A binder for this site on Tum1, the probable 3-mercaptopyruvate sulfurtransferase of Schizosaccharomyces pombe, had to satisfy two kinds of chemistry at once. A patch of nonpolar side chains lay beside a long loop rich in charges and backbone groups, which need polar partners when water is displaced from them.

The target sequence was: MFSVGKKISFILPIKGVLQKLKDNAQKTVLLDATWYLPTDTKNGKKEYLESRLPGAQYFDIDEAKDHKNPLPHMLPPADEFASYVGKLGIDRNTNVIIYDRKGFFSSPRVFWTFKVFGHEHVFLFPNAFNAWKTEGLELETGEPRTPKPVVYEGAKLNKDLVASFDDIVKVIESPDAAGVHIVDARAHERFLGNVPESRPGLASGHIPTSINIPFTETTAAGITAPKPEEDLEKVFSSHGLTDKSVPIITSCGSGVTASVLFAALKECGFKDVRVYDESWSGYGKRANEDSSLLATGP

The starting design, a three-helix minibinder of 81 residues, was: DLTEVEKYIIMAYWFFELAREYLEEGKYDRALQLVNLALKYAHRAHELSKKYGHTDLAEEAKRMIEEIEKLRQEIEDAMQS

Every structure here, and every gain, loss or tie, was computed rather than measured.

Initially, the binder's first helix laid Ile10, Met11 and Trp14 against the patch formed by target Leu18, Leu21, Trp132 and Leu137. Binder Tyr22, Glu25, Lys27 and Arg30 met the target loop from Glu140 to Thr146. Each variant was compared with the reference, meaning the best design up to that point.

There was reason to expect that leucine in place of Phe15, with aspartate in place of Glu17, made binding neither stronger nor weaker. Both sat in the first helix. Leucine rested against target Pro54 as the ring had, suggesting that this contact did not require an aromatic group, and neither acid at position 17 touched the target steadily. The starting design remained the reference.

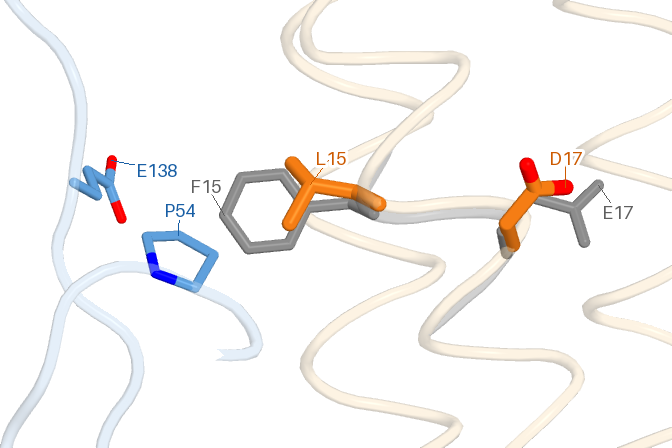
Leucine in place of Phe15 and aspartate in place of Glu17, with old side chains gray, new ones orange, and target Pro54 and Glu138 blue. In every panel, a dashed line is a polar contact in that particular model; the discussion ignores those that don't recur across predictions.

Methionine in place of Phe15, on its own, was expected to leave the strength of the complex unchanged. Its flexible, nonpolar side chain also lay against target Pro54, so the proline apparently accepted hydrophobic neighbours of different shapes. The substitution was not kept.

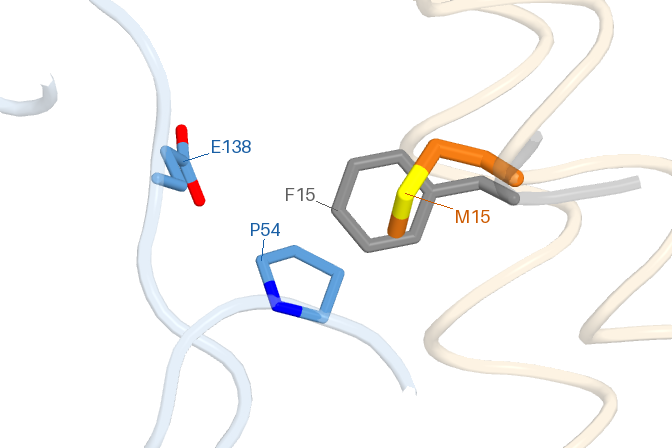
Methionine in place of Phe15, shown with target Pro54 and Glu138.

In the variant with leucine in place of Phe15 and phenylalanine in place of Tyr41, predicted recognition of the target was intact. Tyr41, in the second helix, had hydrogen-bonded to the backbone of target Glu138, and phenylalanine lacks the hydroxyl for that. The binder took a different pose, in which neither new residue made steady contact. The contacts did not explain the tie, and the reference stood.

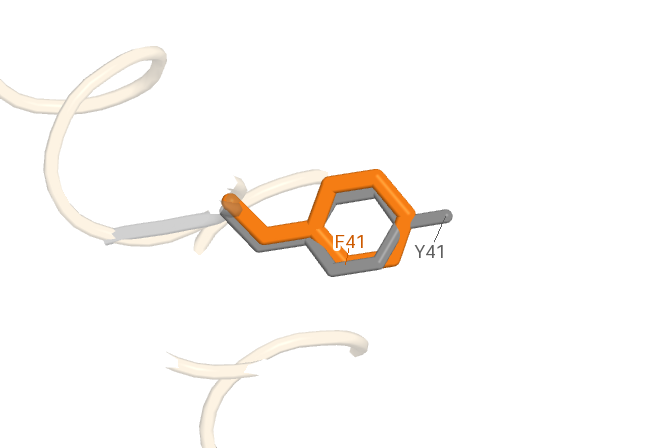
Phenylalanine in place of Tyr41, with the old binder superimposed on the new pose.

Once leucine was put in place of Glu17, glutamate in place of Gln33 and leucine in place of Arg72, the modelled interaction was strengthened. Position 33, in the second helix, only grazed target Thr141 before and after, and the other two had no lasting contact. Elsewhere, binder Tyr13 gained contacts with target Lys22 and Asn24, and binder Leu37 with target Glu138. The benefit may have been indirect, and no single substitution could be credited. All three entered the reference.

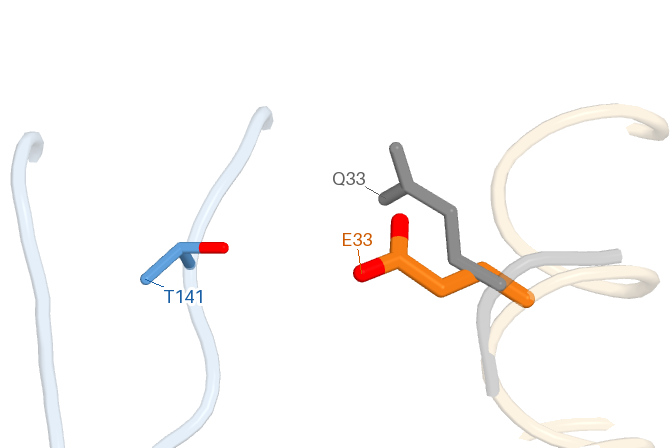
Glutamate in place of Gln33, shown with target Thr141.

With leucine in place of Tyr13, isoleucine in place of Phe15 and leucine in place of Met64, there was reason to expect much the same binding. Leu13 gave up the tyrosine's packing against target Lys22 and its hydrogen bond to target Asn24. Ile15 still met target Pro54, while position 64, in the third helix, stayed out of the interface. A new salt bridge from binder Glu6 to target Lys22 may have offset the losses. The reference was unchanged.

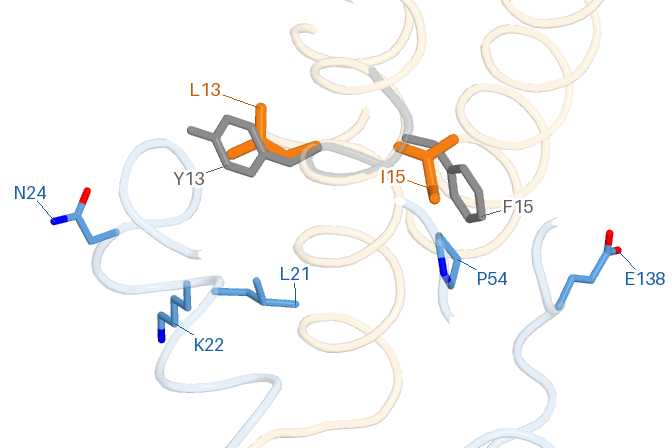
Leucine in place of Tyr13 and isoleucine in place of Phe15, with target Lys22, Asn24 and Pro54.

Glutamate in place of Thr3, together with asparagine in place of Lys27, was expected to weaken the complex. From the loop after the first helix, Lys27 had formed a salt bridge with target Glu143 and a hydrogen bond to the backbone of target Pro144. The shorter, neutral asparagine made neither, and binder Arg30 also lost its salt bridge with target Glu140. These losses probably outweighed the new pairing of Glu3 with target Lys15, although the substitutions were not tested separately. Both were dropped.

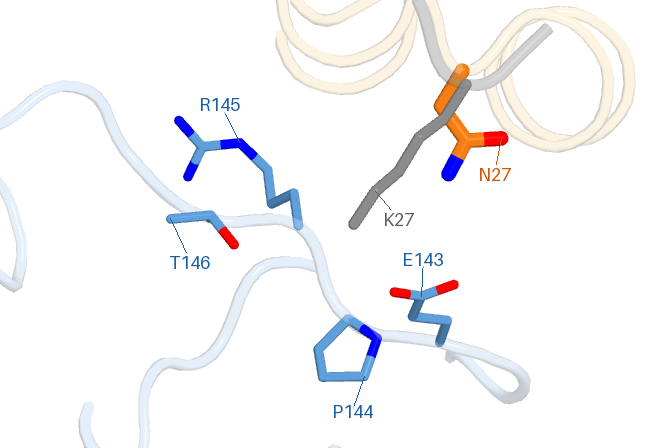
Asparagine in place of Lys27, with target Glu143 through Thr146.

In the variant carrying isoleucine in place of Phe15, tyrosine in place of Leu17 and leucine in place of Met64, computed recognition was about as before. Ile15 kept the contact with target Pro54, the larger Tyr17 reached target Gln26, and Leu64 made no steady contact. Binder Tyr13 meanwhile let go of target Lys22 and Asn24, so one peripheral contact may simply have replaced another. The reference stayed.

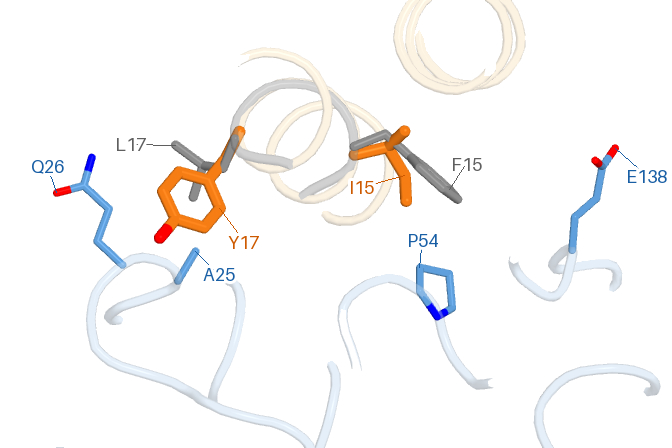
Isoleucine in place of Phe15 and tyrosine in place of Leu17, with target Ala25, Gln26 and Pro54.

Once methionine stood in place of Leu34, isoleucine in place of Val35 and leucine in place of Met64, the predicted interaction was slightly strengthened. In the second helix, Leu34 had only brushed target Glu140, whereas the longer methionine settled against it; even a glutamate offers nonpolar carbons beneath its charge. Positions 35 and 64 did not engage the target. Met34 was thus a plausible but unisolated cause, and all three were carried forward.

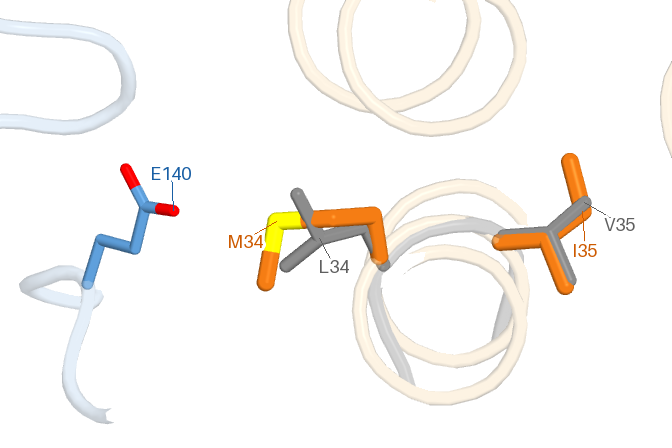
Methionine in place of Leu34 and isoleucine in place of Val35, with target Glu140.

On this reference, there was reason to expect that isoleucine in place of Phe15 and tyrosine in place of Leu17 made binding slightly stronger. Ile15 again took over the contact with target Pro54, and Tyr17 added one with target Gln26. Binder Tyr22 also gained packing against target Glu140. The pair had brought no gain without Met34 and Ile35, so its small benefit may have depended on its surroundings. This became the reference.

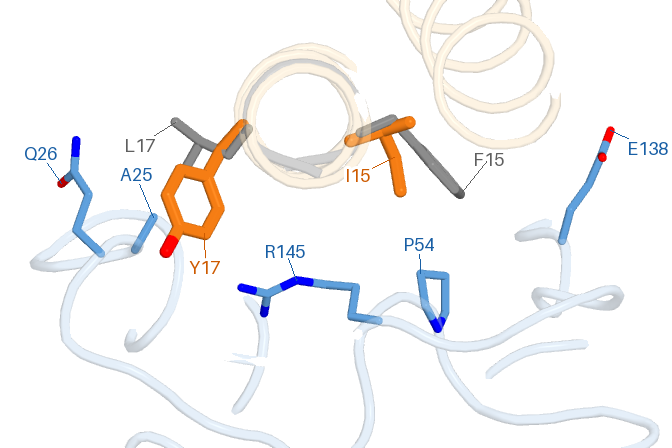
Isoleucine in place of Phe15 and tyrosine in place of Leu17, with target Gln26, Pro54 and Arg145.

Leucine in place of Tyr17 was expected to leave the complex about as stable as before. Leucine touched target Ala25 instead of Gln26, and binder Glu25 lost its contacts with target Arg145. This single reversal suggested that the aromatic ring contributed little in itself. The reference retained Tyr17.

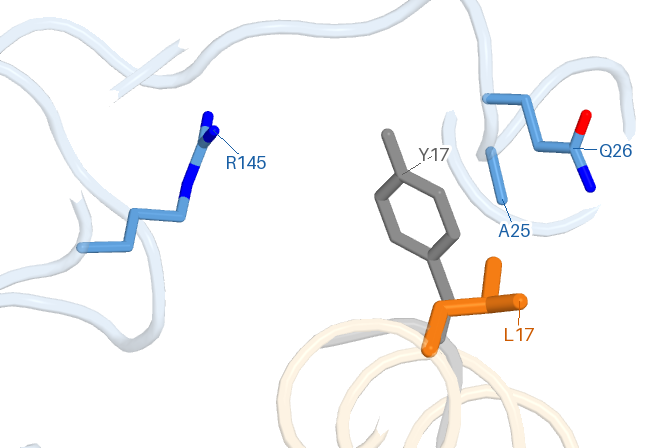
Leucine in place of Tyr17, with target Ala25, Gln26 and Arg145.

In the variant with serine in place of Tyr17 and lysine in place of Arg30, predicted recognition was slightly better. The small serine lost the contact with target Gln26. Lys30, in the second helix, preserved the salt bridge to target Glu140 and the hydrogen bond to the backbone of target Thr141, but lacked arginine's bond to the backbone of target Glu143. Its charge also remained near the like charge of target Arg52. The contacts gave no clear reason for the gain, but both substitutions joined the reference.

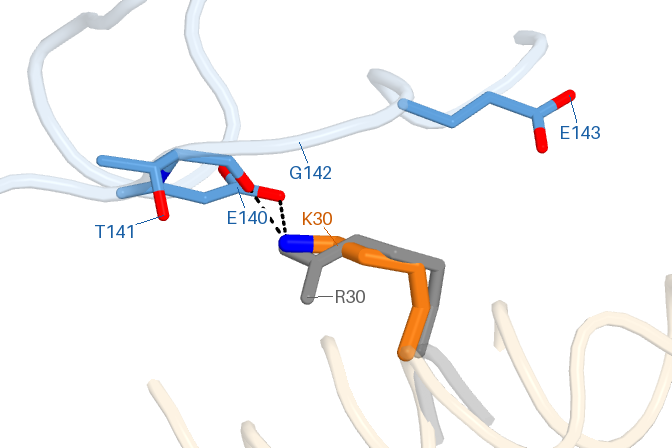
Lysine in place of Arg30, with target Glu140 through Glu143.

Once asparagine was put in place of Glu25 and methionine in place of Tyr41, the modelled interaction was severely undermined. Glu25 had lain against target Arg145 and Thr146, hydrogen-bonding to the latter's backbone. Tyr41 had touched target Leu137 and bonded to the backbone of target Glu138. The variant could not be placed reliably on the target, so its contacts were unknown. Disturbing both ends of the grip on the loop was a possible cause, and neither substitution was kept.

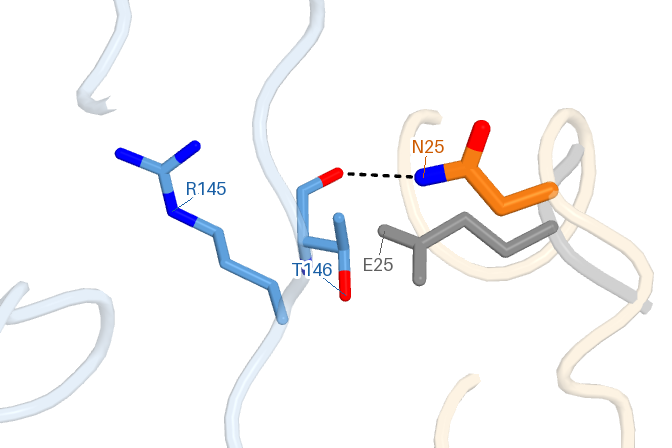
Asparagine in place of Glu25, with target Arg145 and Thr146.

With tryptophan in place of Ile10, glycine in place of Tyr22 and arginine in place of Leu37, there was reason to expect far weaker binding. Tyr22 had fitted against target Glu140, Pro144 and Arg145, with hydrogen bonds to Glu140 and the loop backbone. Glycine lost all of this and also tends to destabilize helices. Trp10 traded target Leu21 for Lys15 and Gln19, while Arg37 exchanged packing against target Glu138 for a backbone bond to target Leu139. Losing the tyrosine seemed the likeliest cause, though the others could have contributed. The reference was retained.

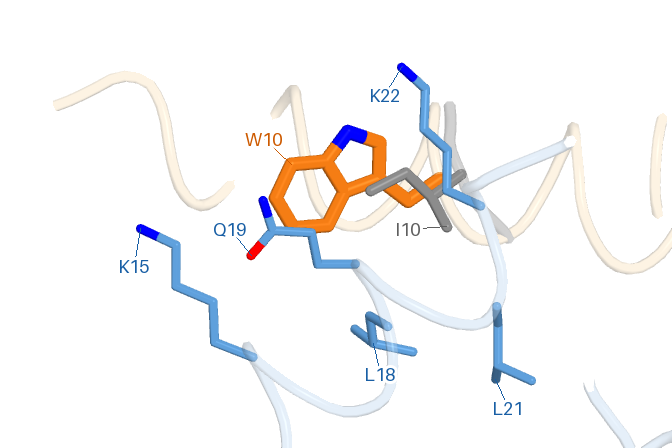
Tryptophan in place of Ile10, with target Lys15, Leu18, Gln19, Leu21 and Lys22.

Leucine in place of both Tyr13 and Ser17, with arginine in place of Lys30, was expected to weaken the complex slightly. Position 13 had no steady contact either way, and Leu17 only skimmed target Ala25 and Gln26. Arg30 regained its bond to the backbone of target Glu143 and added packing along the loop, so its contacts did not account for the decline. The result fitted a mild preference for lysine without isolating it, and the variant was set aside.

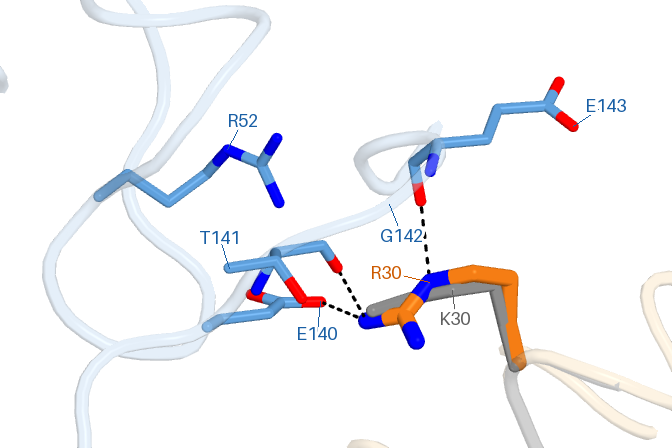
Arginine in place of Lys30, with target Arg52 and Glu140 through Glu143.

The best design overall was the one that introduced Ser17 and Lys30, and it also carried Ile15, Glu33, Met34, Ile35, Leu64 and Leu72. It was predicted to bind far better than the start, with a confidently modelled interface.

Its sequence was: DLTEVEKYIIMAYWIFSLAREYLEEGKYDKALEMINLALKYAHRAHELSKKYGHTDLAEEAKRLIEEIEKLLQEIEDAMQS

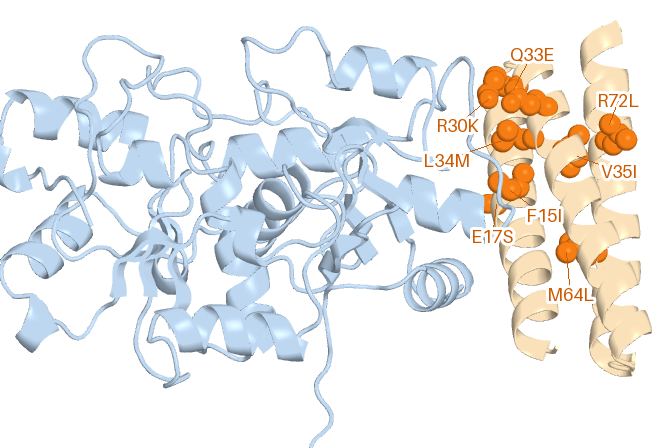
The whole final complex, with the target pale blue, the binder pale orange and side chains that differ from the start as orange spheres.

Taken together, the predictions favored a binder that covered the nonpolar patch and held the charged loop along its length. Binder Ile10, Met11 and Trp14 supplied the cover, with Lys7 pairing with target Glu135 alongside, although none was varied alone. Along the loop, the favored binder residues were an aromatic hydrogen-bonding partner at 22, glutamate at 25, tyrosine at 41, and long positive side chains at 27 and 30 facing target Glu143 and Glu140. Methionine at 34 possibly helped. Binder position 15 accepted every hydrophobic residue tried, and position 17 tolerated both small and large side chains. The changes to avoid, each seen only in combination, were stripping the side chain from position 22, shortening and neutralizing Lys27, and replacing Glu25 and Tyr41 together.